# Shaping a minibinder against a phage gp6-like head-tail connector protein

The target is a phage gp6-like head-tail connector protein from Roseobacteraceae.

Target sequence: MKNLTTAALGPVTKAEFKRAIHMLEIETDDDDLIDGLIASATAVVDTATAHPMVAADFEFDVPVGCWRRWWFPVRPVNSVSKVEWQDADGVWQGAGPGAAQLLRPHDEPQLVVPADLAASLRTAQAVRVTANAGGAPTQQHRQAVIMMVKEWRDAGIALDGVVPAELSFPIRALIKQVRYRRPEVVC

Starting binder sequence: MFDIERAKNATLITADTPNDTYKAAFVPRPDGKKYLIIVDSDDTVFKFRVDDEDDALEKLEEFVSR

Modelled complex:
Amino acid sequence: MKNLTTAALGPVTKAEFKRAIHMLEIETDDDDLIDGLIASATAVVDTATAHPMVAADFEFDVPVGCWRRWWFPVRPVNSVSKVEWQDADGVWQGAGPGAAQLLRPHDEPQLVVPADLAASLRTAQAVRVTANAGGAPTQQHRQAVIMMVKEWRDAGIALDGVVPAELSFPIRALIKQVRYRRPEVVC
Amino acid sequence: MFDIERAKNATLITADTPNDTYKAAFVPRPDGKKYLIIVDSDDTVFKFRVDDEDDALEKLEEFVSR
Repeated sequence: MKNLTTAALGPVTKAEFKRAIHMLEIETDDDDLIDGLIASATAVVDTATAHPMVAADFEFDVPVGCWRRWWFPVRPVNSVSKVEWQDADGVWQGAGPGAAQLLRPHDEPQLVVPADLAASLRTAQAVRVTANAGGAPTQQHRQAVIMMVKEWRDAGIALDGVVPAELSFPIRALIKQVRYRRPEVVC
Repeated sequence: MFDIERAKNATLITADTPNDTYKAAFVPRPDGKKYLIIVDSDDTVFKFRVDDEDDALEKLEEFVSR
């Protein structure tokens, strides 16, 4: 059984953050703040890089007209488990693993639907795909989280506050090094 | 209209407007609080406390329409 308490905070742990800024583990006055800031920074980095740092199952809404080839909005994509479509009566139909092909040329994951499945999808009212995506964060992902938490803590940013935050140049540089740029869709 | 991608514990949203492309996430936290995170093309980050996913989508619509 996996310990879910550590996984809920993403791949950067509170202990890792404390070591990175030379804080002793016995200094616990800021623990709740640090946990919240790590969660926030992880969400920002996941979003900005289009790379979820913790692998999870995602459900994707596939746009109308992209039934043959569709690029995922995130990377990496590890597997595709379901392709589902809503038929003319509004009833969800589905196909299991292997119904569509996952390709990853140049680390740009795409779903390719074979012709027989494409015929079913052509008249669909909606299409959704379930895929496992994310994981394998780089050191740049981890460092961006750590630096962001440090900057926010040093600035006294409250967990619940609405504070416009322009990311500092070093953090933006880290994000740009690892950011997934989804291919322009020809569809 | 938004491109929406849903996971068990997060919803990712891409909003293309005439002026910019925004990436956003609806993020529920373990403590029960929920947030909308928005990142623009210049990596400016906006964070809003929200009540649920519908509230997050409504606030994103207001944000991109300004």

All structures and effects on binding described here are computed, with each outcome reflecting how a structure prediction model rates the interface.

## The binder's outer strands and their neighbors

What happens when the starting binder takes the mutations A7->G/P18->R/Y35->V? The variant ranks worse. In the parent sequence, the best design so far, loop residue A7 rests on the target's F58, Y35 in strand 4 hydrogen-bonds to the target's D160, and P18 makes no lasting contact. Valine cannot form that bond, but the variant has no reliable binding pose, so the cause stays open.

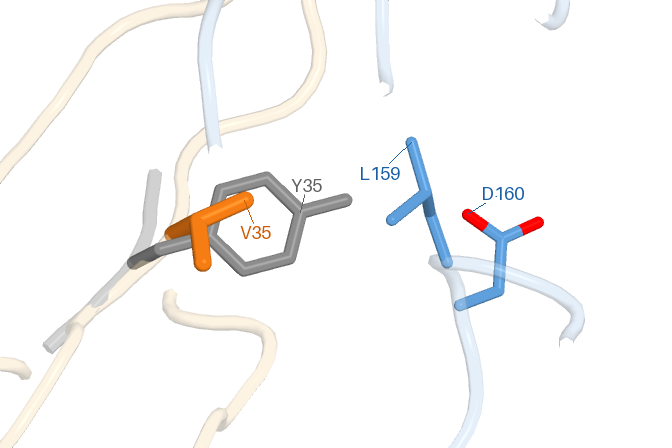
Y35->V near target L159 and D160, with the old side chain gray, the new one orange and target residues blue. Only one of the repeated predictions is pictured each time, with dashes for its possible hydrogen bonds; some don't hold up in repeat predictions, and the text doesn't count them.

How does A7->S/P28->K fare? It is expected to reduce affinity. Serine puts a polar group where alanine meets the target's F58, and lysine replaces a strand 3 proline with no regular contact. Again the binder cannot be placed with confidence, so the contacts offer no explanation.

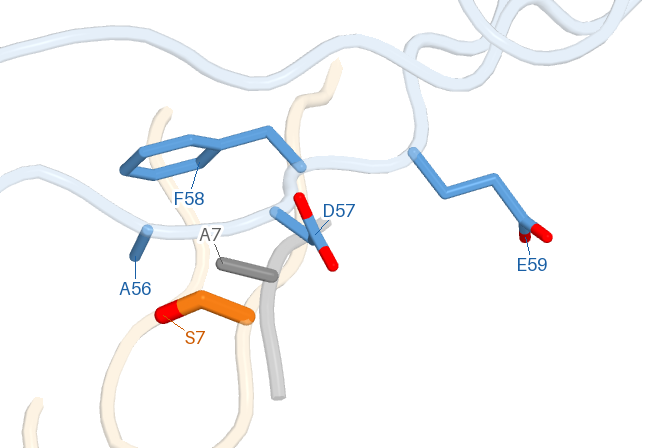
A7->S beside target A56, D57, F58 and E59.

What about F46->V/K47->E, in strand 5? The ranking is about level, and the parent sequence stays. V46 gives up phenylalanine's contact with the target's P164. Position 47 trades a hydrogen bond to the backbone of target L159 for one to V163, and lies against V162 and V163. Binder D3 gains a salt bridge to target R182, while Y35 loses its bond to target D160. These gains and losses may cancel.

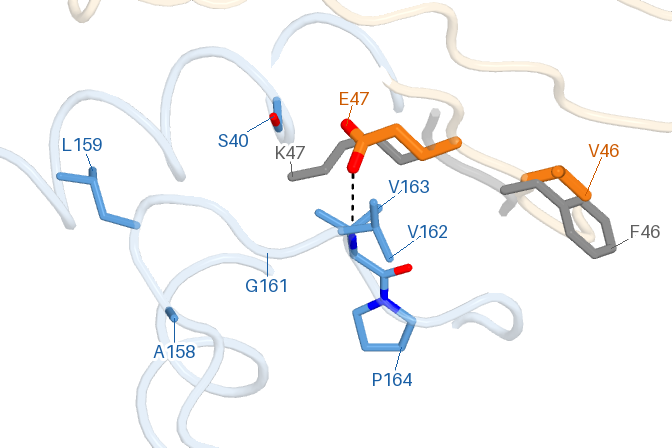
F46->V/K47->E with target S40, L159 and G161 through P164.

Where does E5->H/V39->F land? This variant is predicted to diminish binding. In the parent sequence, E5 in strand 1 lies against the target's F60 and P73, and V39 in strand 4 against its T47 and A48. Two new rings might crowd these sites, though no dependable pose emerges to show it.

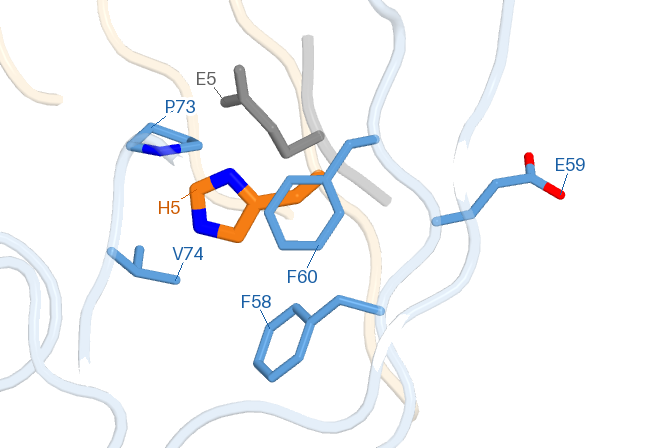
E5->H near target F58, F60, P73 and V74.

## The face toward the target's G36–A48 helix

Does R29->Y/D42->S change the picture? Predicted binding is essentially unchanged, so neither mutation is kept. Tyrosine in strand 3 retains arginine's hydrogen bond to the target's S40 and lays its ring on G36, A39 and S40. Loop position 42 only grazes the target with either side chain. The extra packing brings no evident net benefit.

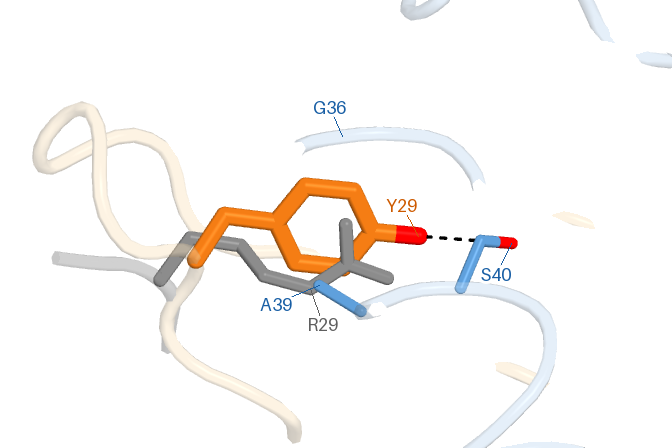
R29->Y with target G36, A39 and S40.

What does A24->L/I37->A do? It ranks far worse and yields no trustworthy pose. Binder A24 only brushes the target's T47, whereas I37 in strand 4 sits on the target's V44. Alanine would remove much of that hydrophobic contact, a plausible cause, but the larger leucine at 24 may also disturb the fold.

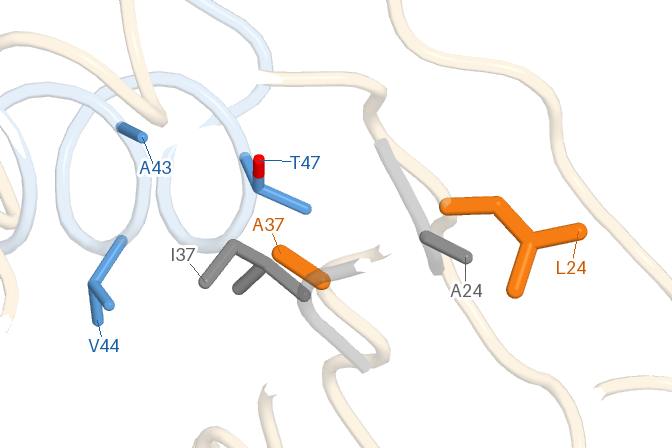
A24->L/I37->A laid onto the earlier design's pose, with target A43, V44 and T47.

How does D3->M/K47->I compare? It scores about the same, and the parent sequence stands. Methionine in strand 1 settles on the target's P63, which aspartate hardly reaches. Isoleucine cannot make lysine's hydrogen bond to target L159, and binder Y35 again loses its bond to target D160. Neither bond appears essential.

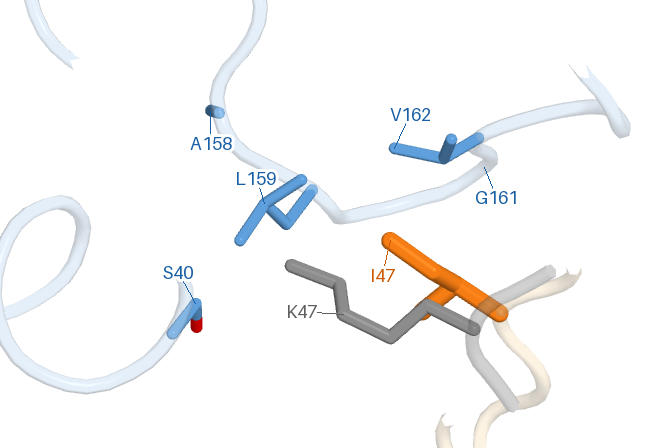
K47->I near target S40, L159, G161 and V162.

What comes of E5->A/R29->F? The variant is expected to be a much stronger binder and becomes the parent sequence. A5 contacts the target's F58 and F60, a nonpolar surface that probably suits alanine better than glutamate. F29 gives up the hydrogen bond to target S40 and rests on A39 and S40. Binder D3 gains a salt bridge to target R182, and P30 reaches target A39, although V27 leaves target A43 and D31 nears the like-charged target D160. Since tyrosine offers similar packing at 29 without a gain, the ring alone cannot be credited.

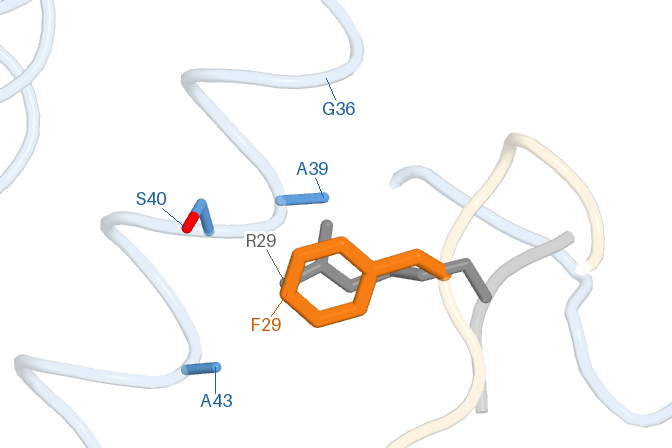
R29->F with target G36, A39, S40 and A43.

On this new background, what is the effect of K23->V/V39->A? It is predicted to diminish binding sharply. K23 in strand 3 lies along the target's T47 and A50, and V39 covers its T47 and A48. Shortening both could leave the end of the helix poorly covered, but the pose is too uncertain to confirm this.

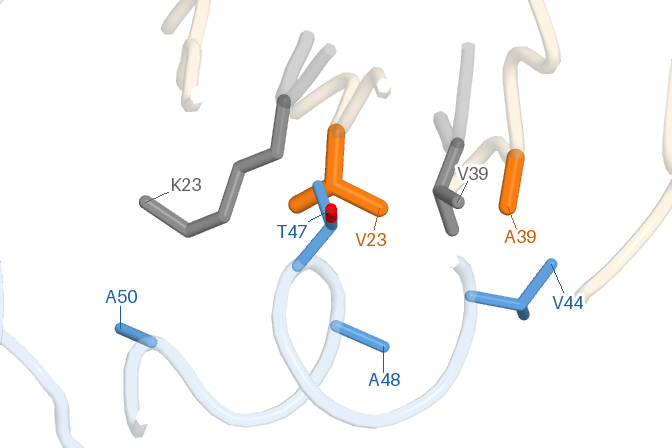
K23->V/V39->A near target V44, T47, A48 and A50.

## Binder position 12 and its surroundings

How does A7->G/L12->F perform? It is expected to enhance affinity, and both mutations enter the parent sequence. In strand 2, F12 keeps leucine's contacts with the target's P52 and F58 and extends to D46, suggesting that the ring fills the space between helix and strand more fully. G7 only skims the target's D57 and F58, and binder K47 loses its bond to target L159. Glycine at 7 is evidently tolerable, despite its presence in the first variant.

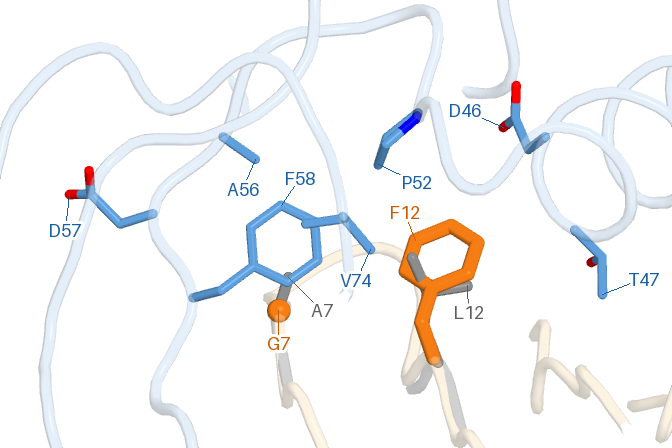
A7->G/L12->F among target D46, T47, P52, D57, F58 and V74.

What follows from M1->W/G7->D/I37->V? The variant is far inferior by the score, with no credible pose. Binder M1 has no persistent contact to lose. Aspartate at 7 would bring negative charge near the target's D57, and valine at 37 shortens the side chain covering the target's V44. Both variants that trim I37 fare badly, though neither isolates that mutation.

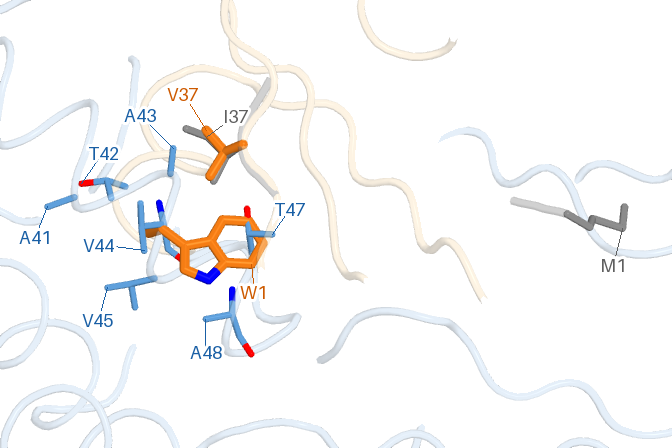
M1->W/I37->V laid onto the earlier design's pose, with target A41 through V45, T47 and A48.

What about A24->Q/A25->L, in strand 3? It is expected to be a much weaker binder. Q24, like alanine, scarcely meets the target's T47, while L25 gains contact with A43 and T47. Binder K23 leaves target A50, but D43, F46 and K47 gain contacts with target L167, P164 and L159, respectively. These changes do not explain so large a drop, although added bulk may seat the sheet less comfortably on the helix.

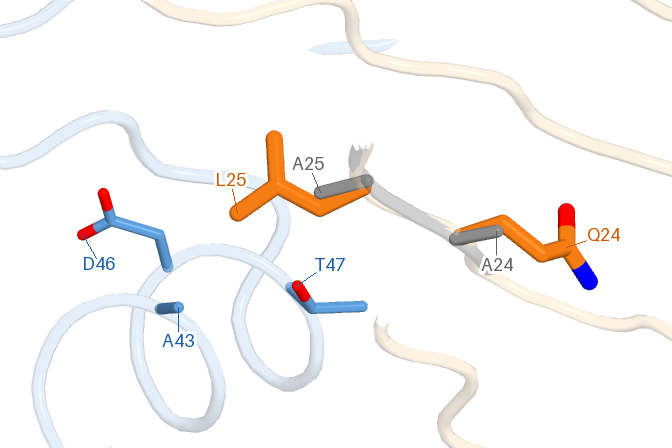
A24->Q/A25->L facing target A43, D46 and T47.

How does F12->W/Y35->P/K47->R rank? It ranks worse. W12 keeps phenylalanine's contacts and adds the target's T47. P35 loses the bond to target D160, and proline may also distort strand 4. R47 forfeits lysine's current hydrogen bond to target S40 and its close contact with V163. Binder R49 gains a bond to the backbone of target D160, but F29 comes off target S40. Any of the three mutations could be responsible.

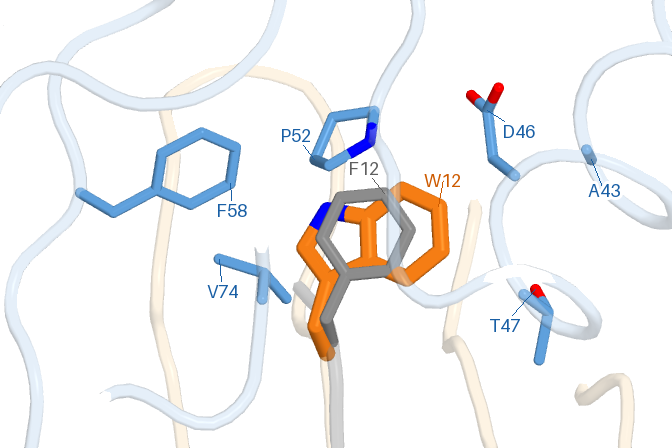
F12->W with target A43, D46, T47, P52, F58 and V74.

What does F12->I/F29->V bring? Affinity is expected to fall. I12 contacts the target's F58 and V74 but loses D46 and P52, while V29 no longer reaches the target's A39 and S40. Binder T44 also leaves target A165, though K47 regains its bond to target L159. The branched side chains seem too short to replace the rings.

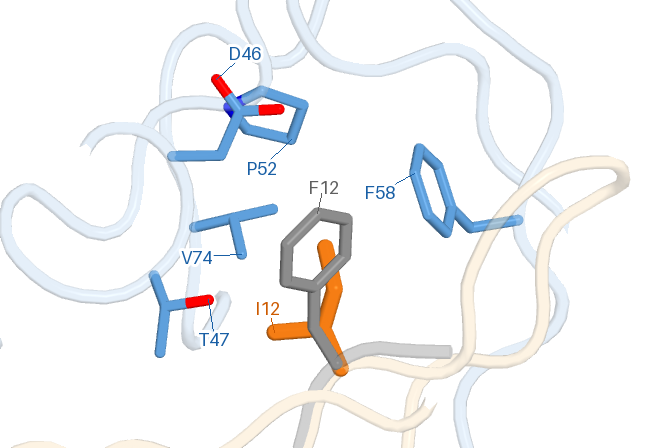
F12->I with target D46, T47, P52, F58 and V74.

## The target's E59–D61 strand, D46 and L159–P164 segment

What is the result of R6->M/K33->H/K47->M? The variant ranks far worse, and the binder shifts. R6 in strand 1 pairs with the backbone of the target's E59 and forms a salt bridge to D61, whereas M6 makes only glancing contact. H33 in strand 4 loses lysine's salt bridge to target D160. M47 stays on target V163 but drops the bond to S40. Losing positive charge opposite two aspartates probably outweighs a new bond from binder K23 to the backbone of target A48.

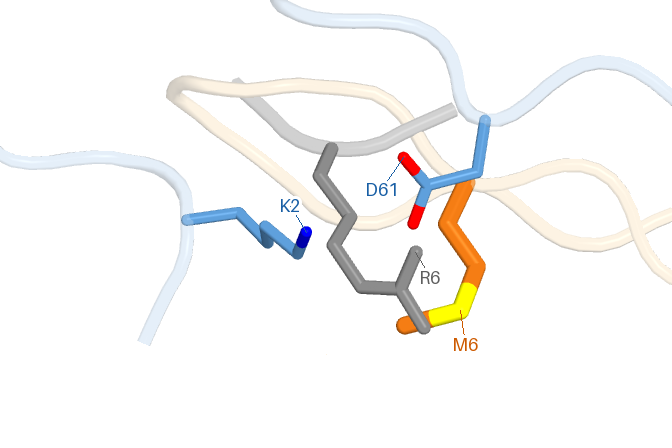
R6->M near target K2 and D61, with the old binder laid onto the new pose.

How does F12->Y/A25->R turn out? It is inferior by the score. Y12 keeps the ring's contacts, adds the target's V74 and hydrogen-bonds to D46. R25 forms a salt bridge to the same aspartate and lies across target A43 and T47. The new contacts do not account for the decline, though burying polar groups has a cost, and position 25 may again be too bulky.

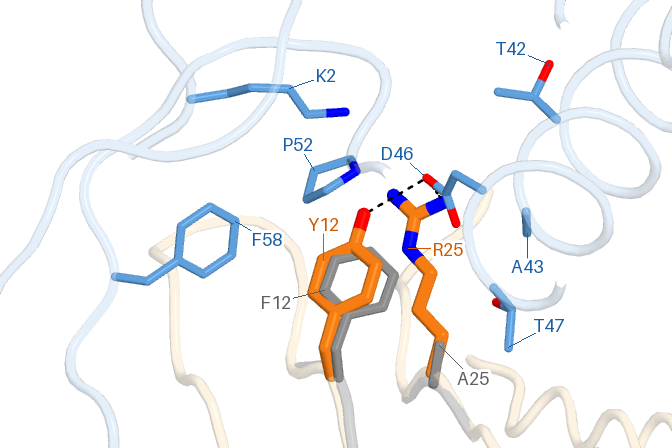
F12->Y/A25->R around target A43, D46, T47, P52 and F58.

And A25->G/K33->R/K47->A? This variant is predicted to boost binding and becomes the parent sequence, in a shifted pose. G25, like alanine, only brushes the target's T47. R33 stays against target D160 but exchanges the salt bridge for hydrogen bonds to the backbone of L159 and V162, which suit arginine's multiple donors. A47 leaves target S40 and V163 for P164.

Binder D3 gains contact with target P63 and a hydrogen bond to W70. F12 reaches target T47 as K23 and V39 leave it, and binder D43 comes off target R172. The smaller residues may let the sheet resettle, but no single mutation can take the credit.

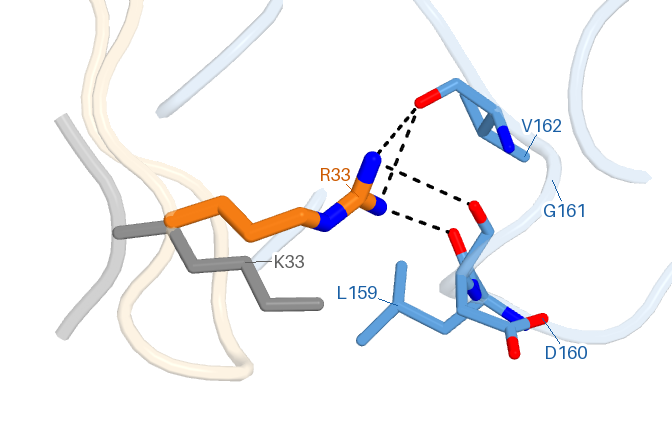
K33->R with target L159 through V162, the old binder laid onto the new pose.

## The interface as a whole

The best design carries E5->A/A7->G/L12->F/A25->G/R29->F/K33->R/K47->A. It ranks far better than the starting binder, and its interface is predicted with confidence.

Final binder sequence: MFDIARGKNATFITADTPNDTYKAGFVPFPDGRKYLIIVDSDDTVFAFRVDDEDDALEKLEEFVSR

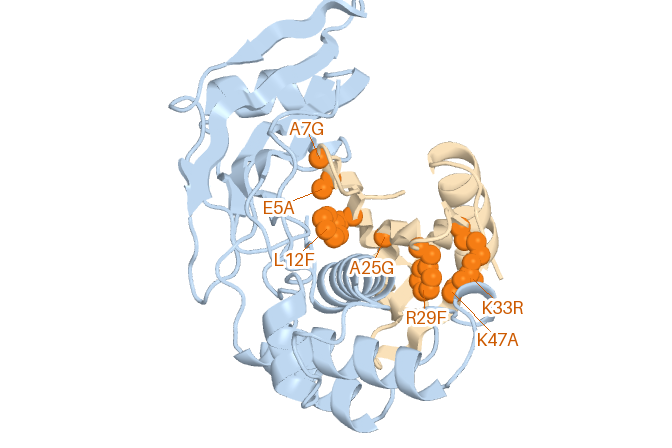
The final complex, with the target pale blue, the binder pale orange and side chains that differ from the start as orange spheres.

The predictions favor a binder sheet anchored by backbone pairing on both sides: I4 and R6 with the target's D61 and E59, and V45 with its E166. Between these, they favor hydrophobic packing. Binder A5 meets target F58 and F60, F12 fills the site around target P52 and F58, and I37 and V39 cover target V44 and A48. In the final pose, F29 reaches target S40, W152, L159, V162 and P164.

Around this core, the predictions favor binder R6 opposite target D61, R33 beside the target's L159–V162 backbone, a long K23 by target A50, and acidic D3, D16 and D43 facing target R182 and R179. Small residues suit binder positions 7 and 25. Position 47 tolerates varied side chains, with alanine in the best design.

Because the mutations come in groups, the cautions are tentative. The predictions argue against adding bulk at 24 or 25, trimming I37, replacing V39 or F12, putting valine at 29, and removing the positive charges at 6 and 33 together. Extra contacts alone do not make a design rank better against this target.